The target was a glyoxylase of beta-lactamase superfamily II, from Bacillota.

Target sequence: MKILAMQLGPIETNCYIVYDEDTREAMVIDPAWDYERIDKALTDHDLTIKKIFLTHGHADHIGALQELRNHKNVPVYVSREDSGLIQNSKNNLSMFMGKKIECVSPEYMVSDGDTISVGSTVFTVYETPGHTPGGVCLYGGGVVFSGDTLFQYSIGRTDLYGGSYKQLIASIETKLMPLPDDTIVLPGHGPSTTIGNERQGNPYLEGRG

Starting minibinder sequence: QGLEQFSTEELKRALDFFFKGNPYVYNRYKYLSAMANSGSATPQDKKDFQDHLKEIARLVEKVKAYLRSQ

Modelled complex:
Amino acid sequence: MKILAMQLGPIETNCYIVYDEDTREAMVIDPAWDYERIDKALTDHDLTIKKIFLTHGHADHIGALQELRNHKNVPVYVSREDSGLIQNSKNNLSMFMGKKIECVSPEYMVSDGDTISVGSTVFTVYETPGHTPGGVCLYGGGVVFSGDTLFQYSIGRTDLYGGSYKQLIASIETKLMPLPDDTIVLPGHGPSTTIGNERQGNPYLEGRG
Amino acid sequence: QGLEQFSTEELKRALDFFFKGNPYVYNRYKYLSAMANSGSATPQDKKDFQDHLKEIARLVEKVKAYLRSQ
């Protein structure tokens, strides 16, 4: 398994392309912005996109979603709770970004424990609500794509539409902190980290240490 | 290169846009500011806050350019 990371859009959202080295099959995680850059990365690495996965439905993670879906004609995966956000520019904060961002219905709605494959790598969906009602993380191959749930020494904000601090902390503690220490965290914003580093030093989790 | 290089109104608009849209920077700023200004602040606490302010300044310039292009 290989992972490409791109910081896209005006607030530097991390877009990931996960691919199998043998099959060249790929999944795009959070097509944040700039379809042409995403398409160029797929083309330059000779990748065939098979799936689009959303960690949550905020505008800065979906800015290129509709265009990517239209050009590639591949299924979109998102939680049921956040499927409404991708379709509602008021609630997904796209009006704050200075343009209306809305997408058609996703093909698949994921739930806790569902699996998604990229070639021979199997990922498990973890429901981690709190930043949004339907925030999810994707765990597999020694990594977790945490979206806006867990960051390096930080967490997602919880004072936006549908957010809950207590819910987000519970999500992190019950779903992410039990993962192995060497699990690489690939967040929606900012630098990568590990579960071990965040368990030991994340200030929002201090009550455990 | 701190936040003082912007006009007050440009800074306010850029910070509102950026913090609402980038939750990593929002919560990280709140925490590091509290640590650096505490009575028990260490030199590392102050350095971490200053490093984060430099990152904010860089990102604010990017948001400012985006808003002007709209």
């Amino acid at each position: 398994m290989k992972i490409l990371a791109m910081q896209l859009g005006p607030i530097e959202t991390n877009c990931y392309i996960v691919y199998d080295e043998d099959t060249r099959e790929a999944m795009v995680i959070d097509p944040a912005w700039d379809y042409e850059r995403i398409d160029k990365a797929l083309t330059d690495h000779d990748l065939t996109i098979k799936k689009i996965f959303l960690t949550h439905g905020h505008a800065d993670h979906i800015g290129a979603l509709q265009e990517l879906r239209n050009h590639k004609n591949v299924p979109v995966y998102v939680s049921r709770e956040d499927s409404g956000l991708i379709q509602n520019s008021k609630n997904n904060l796209s009006m704050f970004m200075g343009k209306k961002i809305e997408c058609v219905s996703p093909e698949y709605m994921v739930s806790d424990g569902d699996t998604i494959s990229v070639g021979s790598t199997v990922f498990t969906v973890y429901e981690t609500p709190g930043h949004t009602p339907g925030g999810v993380c994707l765990y597999g191959g020694g990594v977790v794509f945490s979206g806006d749930t867990l960051f390096q020494y930080s967490i997602g904000r919880t004072d936006l539409y549908g957010g809950s601090y207590k819910q987000l902390i519970a999500s992190i503690e019950t779903k992410l902190m039990p993962l192995p220490d060497d699990t690489i965290v690939l967040p929606g914003h900012g630098p990568s980290t590990t579960i071990g580093n965040e368990r030991q030093g994340n200030p929002y989790l201090e009550g455990r240490g | 290169q701190g936040l003082e290089q912007f006009s007050t109104e440009e800074l306010k608009r850029a910070l509102d846009f950026f913090f609402k849209g980038n939750p990593y920077v929002y919560n990280r700023y709140k925490y590091l500011s509290a640590m650096a200004n505490s009575g028990s602040a260490t030199p590392q606490d102050k350095k971490d806050f200053q490093d984060h302010l430099k990152e904010i300044a860089r990102l604010v310039e990017k948001v400012k350019a985006y808003l002007r292009s709209q």

Every structure described here, and every gain, loss or lack of change in binding, was computed rather than measured.

The first candidate carried the binder edits P23L+Y24S, at the start of helix 2. P23 had rested against the target's D148, F151, G156, R157 and H189, and Y24 against its F151, Q152, H189, G190 and P191. Computed binding went down sharply, leaving the starting design as the running best. No reliable bound structure emerged. Leucine may have crowded the site, or serine may have offered too little nonpolar surface.

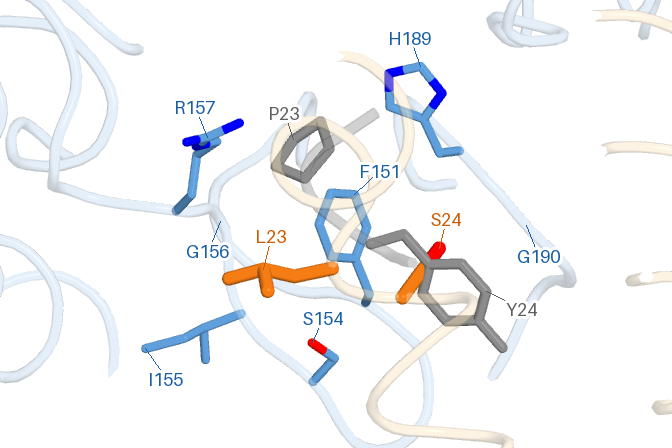
P23L+Y24S near target F151, R157 and H189, with old side chains in gray, new ones in orange and target residues in blue. These views use one predicted model apiece and draw its polar contacts as dashes; a bond that most other predictions lack is treated as absent in the text.

Y26D+L59N changed a helix 2 tyrosine lying against target R157 and a helix 3 leucine beside target E12. The pair was expected to hurt badly, and the binder could not be placed with confidence. Although aspartate can pair with arginine, it may have been a poor substitute for a broad ring alongside that side chain.

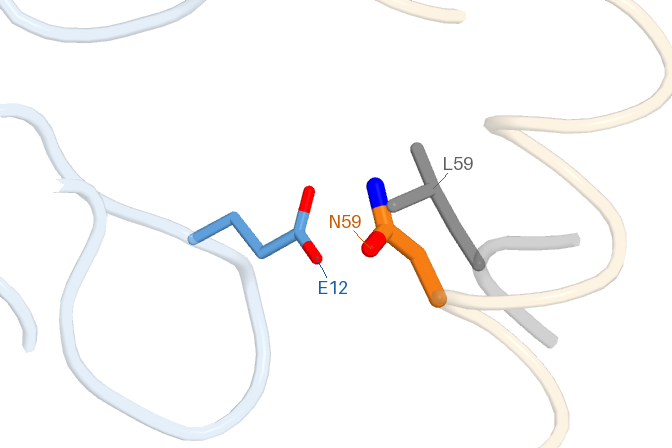
The L59N edit beside target E12.

Next came R28M+Q70Y. Binder R28 had leaned on the target's Y153 and S154, while the terminal Q70 only grazed target G98. Computed binding went down. With the bound arrangement uncertain, the contacts offered no explanation, though losing arginine's polar tip was one possibility.

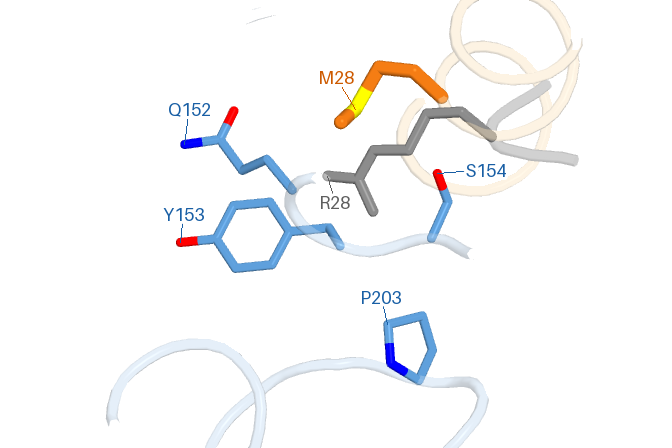
R28M with target Q152, Y153, S154 and P203.

In K20L+P23S, the edits replaced a helix 1 lysine touching target F96 and the proline nestled among target residues including G156, R157 and H189. Computed binding went up, and this candidate became the running best. L20 spread across the target's L93, F96, M97 and L160, while S23 stayed against target G156 and R157 and hydrogen-bonded to the latter's backbone. Better burial of a hydrophobic patch, the new hydrogen bond, or both probably outweighed the losses elsewhere: binder F17 left target F96, and binder Y66 lost its hydrogen bond to the backbone of target M97.

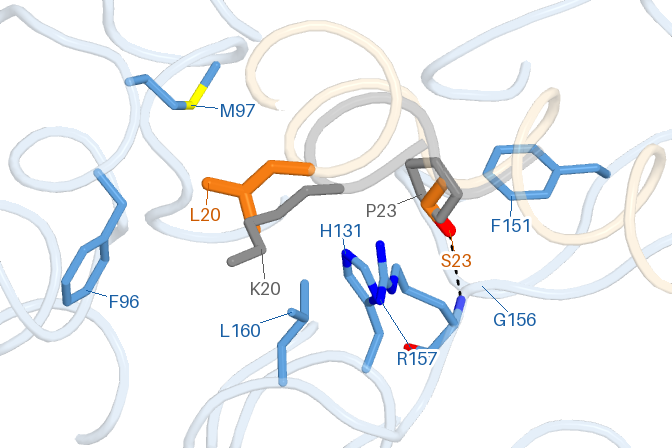
K20L+P23S among target F96, M97, G156, R157 and L160.

N27L+Y66F was made on that new background. Binder N27 had hydrogen-bonded to the backbone of target I155 and G156, touched target R157, and bonded through its own backbone to target Y204. In helix 3, Y66 had lain against the target's P10 and W33. These edits were expected to hurt greatly, and no dependable complex was predicted. A leucine side chain cannot form hydrogen bonds, which suggested a cause, although the missing tyrosine hydroxyl could also have mattered.

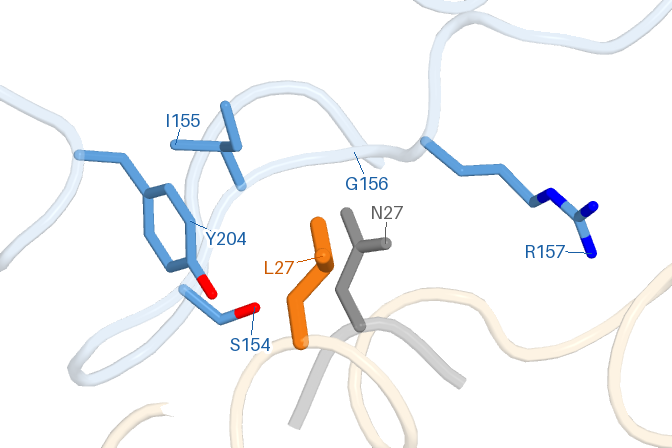
N27L beside target I155, G156, R157 and Y204.

N27V+Y66V put valine in place of the same hydrogen-bonding asparagine and the same ring beside target P10 and W33. Relative to the running best, computed binding went down. V27 touched target R157 and Y204 without the hydrogen bonds, and V66 reached only P10. Lost polar anchoring and reduced hydrophobic cover were both plausible costs.

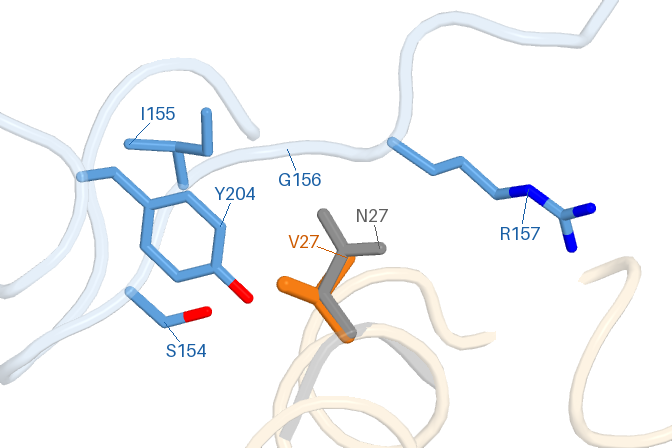
N27V with the target's S154 to R157 stretch and Y204.

The candidate F18V+Y24I exchanged aromatic residues for smaller branched ones. F18 had contacted target I11, and Y24 had covered target F151, H189, G190 and P191. This combination was expected to help a great deal, and both edits were carried forward. I24 kept F151 and H189, whereas V18 merely brushed I11. Binder R28 also moved its hydrogen bond from the backbone of target Y153 to that of Q152 and left target S154. A compact hydrophobe at position 24 may have let helix 2 settle better, but the contacts did not readily explain so large a gain.

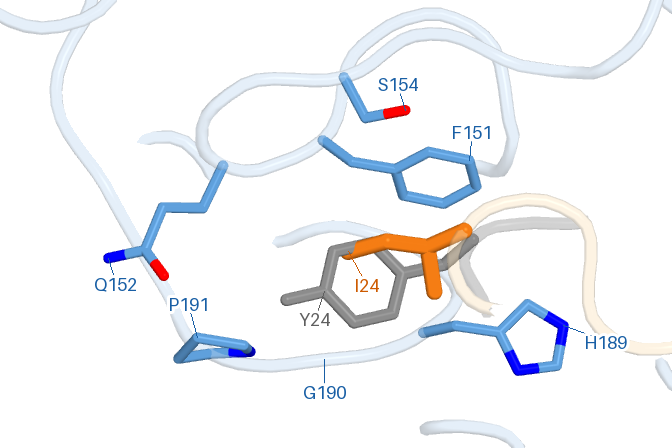
Y24I facing target F151, H189, G190 and P191.

F17M+R28Y altered a phenylalanine seated among the target's P10, I11, W33 and M97, along with the arginine now bonded to target Q152. Computed binding went down steeply. Y28 preserved that hydrogen bond and added contact with target Y153 and S154, but M17 retained only P10 and M97. A flexible methionine probably filled the hydrophobic site less well than a ring, though a cost from Y28 could not be excluded.

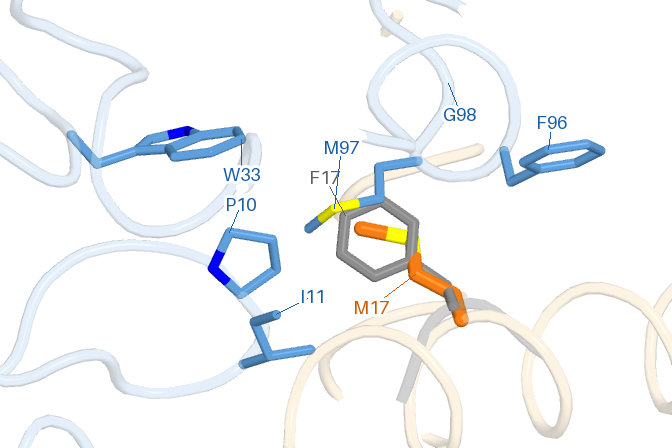
F17M among target P10, I11, W33 and M97.

With Y26T+V63L, the edits fell on the tyrosine alongside target R157 and a helix 3 valine against target P10. They were expected to hurt considerably. T26 formed a hydrogen bond to R157, but L63 scarcely met P10. Binder F17 also lost target W33, binder N22 its hydrogen bond to target H189, and binder N27 its packing against R157. Such scattered losses suggested a shift in the binder's seating that the new bond could not repay.

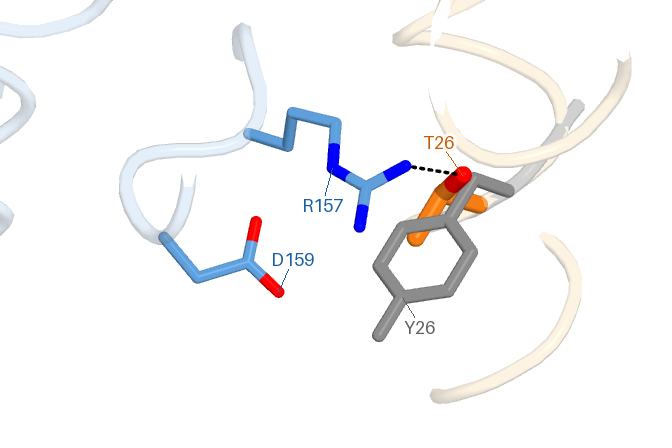
Y26T next to target R157 and D159.

N22H+Y26K followed. N22, in the binder loop between helices 1 and 2, had hydrogen-bonded to the backbone of target I11 and to target H189, while Y26 flanked target R157. Computed binding went far down, and the prediction settled on no trustworthy placement. Histidine may not have matched asparagine's hydrogen-bond geometry, and lysine would have brought positive charge near an arginine.

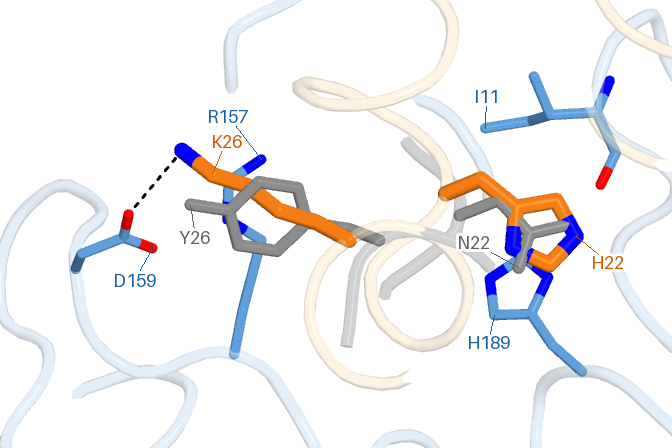
N22H+Y26K with target I11, R157, D159 and H189.

Both edits in K62T+Y66I lay in helix 3. K62 had touched target P10 and formed a salt bridge with target E12, and Y66 had covered the target's P10 and W33. The candidate was expected to hurt binding severely. T62 and I66 kept the nonpolar contacts, but the salt bridge vanished, a likely part of the cost. Hydrogen bonds from binder N22 to target H189 and binder N27 to target Y204 also disappeared, although N27 gained one to target S154.

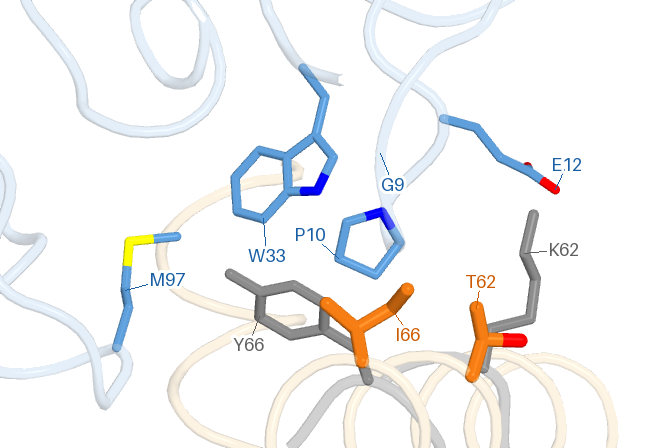
K62T+Y66I near target P10, E12 and W33.

N22Y+S23H introduced rings at neighboring positions, where N22 had bridged target I11 and H189 and S23 had sat against target F151, G156 and R157. Computed binding went down by a wide margin. The complex was too uncertain to inspect, but the result fitted the idea that this turn of the binder had little room for larger side chains.

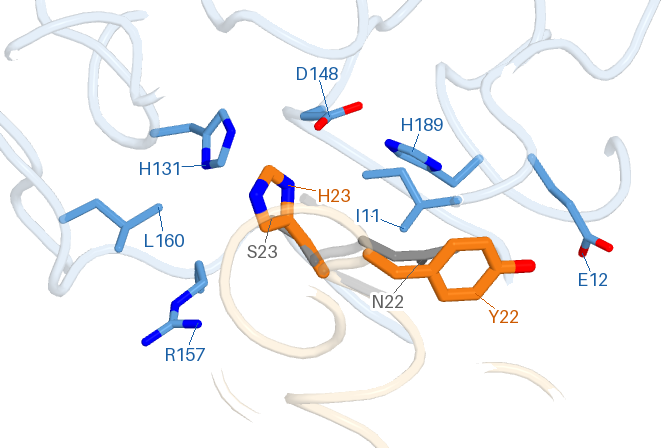
N22Y+S23H amid target I11, H131, D148, R157 and H189.

R28K+K62I replaced the arginine bonded to the backbone of target Q152 and the lysine paired with target E12. Together they were expected to hurt substantially. K28 found no lasting partner, and I62 touched target P10 without a salt bridge. Binder N22 and N27 again lost their respective hydrogen bonds to target H189 and Y204. Positive charge alone apparently did not reproduce arginine's contact, and removing the charge at position 62 probably added to the loss.

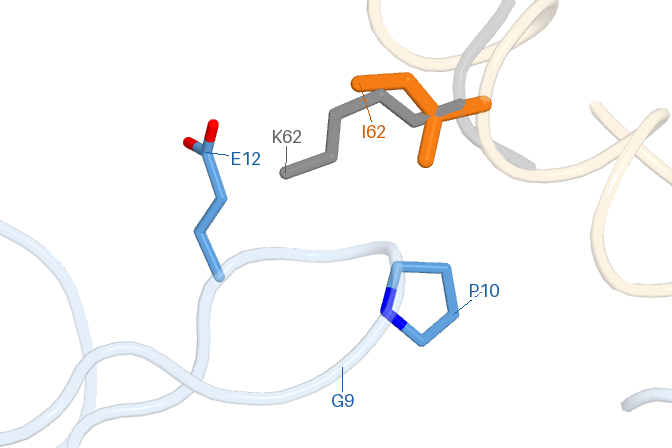
K62I beside target G9, P10 and E12.

In F17R+Y66M, the outgoing rings had shared the target's P10 and W33, with F17 also reaching its I11 and M97. Computed binding went down markedly. M66 still met P10 and W33, whereas R17 held only M97. Placing a charged group in this hydrophobic site seemed the likelier problem.

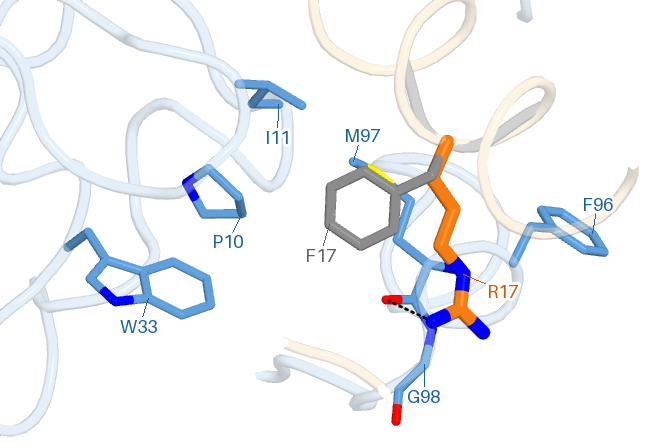
F17R with target P10, I11, W33 and M97.

L11D+V18L changed helix 1, where L11 had no persistent target contact and V18 only skimmed target I11. The edits were expected to help, and both entered the running best. D11 remained without a steady partner, while L18 made fuller contact with target I11. Binder L20 also regained target L93, and binder K62 lay against target E12. Leucine's longer reach was a plausible reason, though an indirect effect of D11 could not be separated from it.

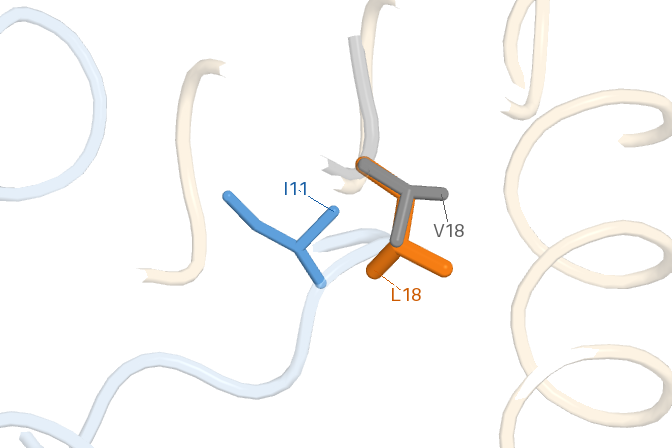
V18L next to target I11.

F17Y+E55Q added a hydroxyl to the ring contacting target P10, I11 and M97, and neutralized a binder glutamate close to the like-charged target E12. Computed binding stayed about level, so the running best was retained. Y17 kept the same partners, and Q55 had no stable contact. Binder R28 gained target S154, while binder G21 lost a backbone hydrogen bond to target H189. Either both edits mattered little, or relief of repulsion offset a cost elsewhere.

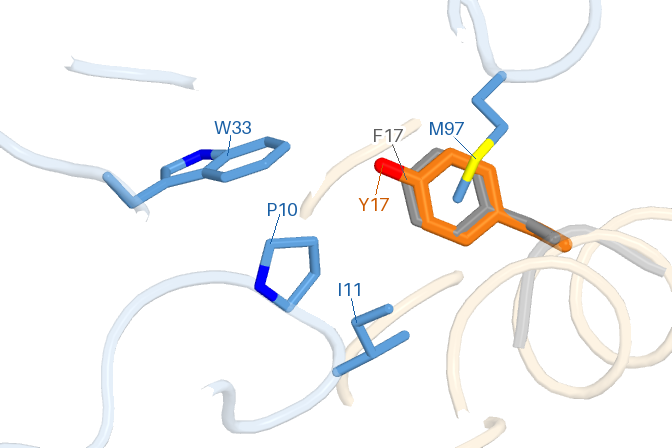
F17Y among target P10, I11, W33 and M97.

L20V+Y26S shortened the leucine spanning target L93, F96 and M97 and the tyrosine beside target R157. Here computed binding went down. V20 reached only F96, S26 hardly met R157, and binder N27 lost its hydrogen bond to the backbone of target G156. The smaller side chains probably left too much surface uncovered.

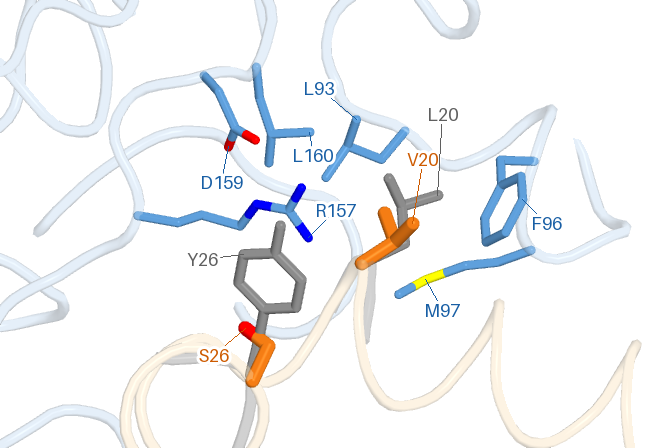
L20V+Y26S with target L93, F96, M97 and R157.

Y26E+Y66V replaced the tyrosine against target R157 and the one against target P10 and W33. This pairing was expected to hurt heavily. V66 kept its partners, but E26 made no steady contact despite its complementary charge. Binder S23 also lost target F151 and G156 and its hydrogen bond to the R157 backbone. The ring at position 26 may therefore have helped seat the start of helix 2.

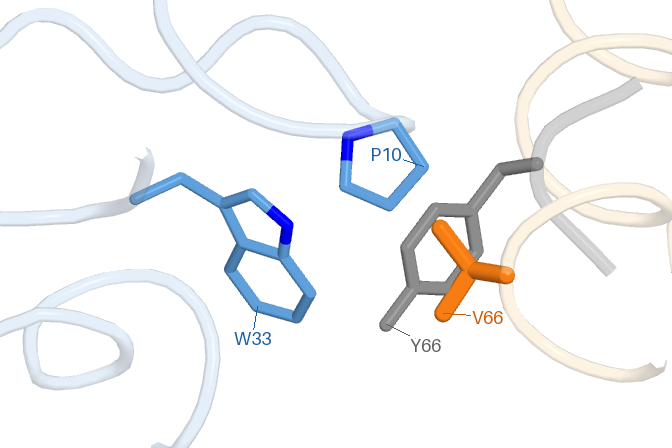
Y66V beside target P10 and W33.

The best design overall carried L11D+F18L+K20L+P23S+Y24I relative to the start, and its computed binding was far stronger.

Final sequence: QGLEQFSTEEDKRALDFLFLGNSIVYNRYKYLSAMANSGSATPQDKKDFQDHLKEIARLVEKVKAYLRSQ

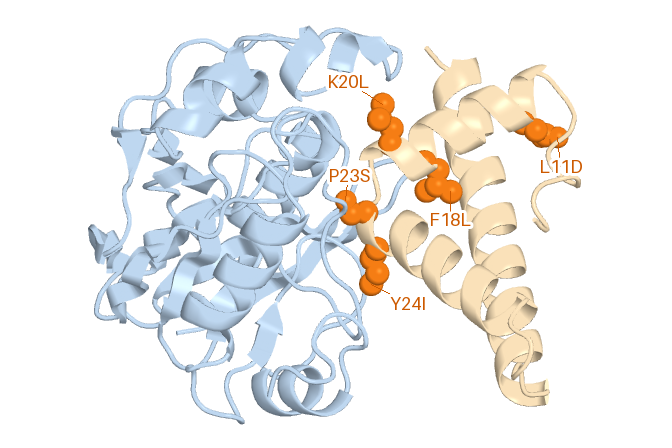
The whole final complex, with the target in pale blue, the binder in pale orange and side chains that differ from the start as orange spheres.

Because edits always came in pairs, preferences at single positions remained inferences. In binder helix 1, the predictions favored hydrophobic cover: an aromatic ring at 17 for target P10, I11 and M97, leucine at 18 for target I11, and leucine at 20 for target L93, F96 and M97. Around the following turn they favored compact residues, with asparagine at 22 bonding to target I11 and H189, serine at 23 bonding to the backbone of target R157, and isoleucine at 24 against target F151 and H189.

Further along the binder, they favored tyrosine at 26 beside target R157, asparagine at 27 for the backbone of target I155 and G156, and arginine at 28 for the backbone of target Q152. In helix 3, the preferred set was lysine at 62 paired with target E12, valine at 63 against target P10, and tyrosine at 66 over target P10 and W33. The predictions argued against bulky residues at binder positions 22 and 23, losing the rings at 17, 26 or 66, nonpolar replacements at 27, and removing the positive charge at 62.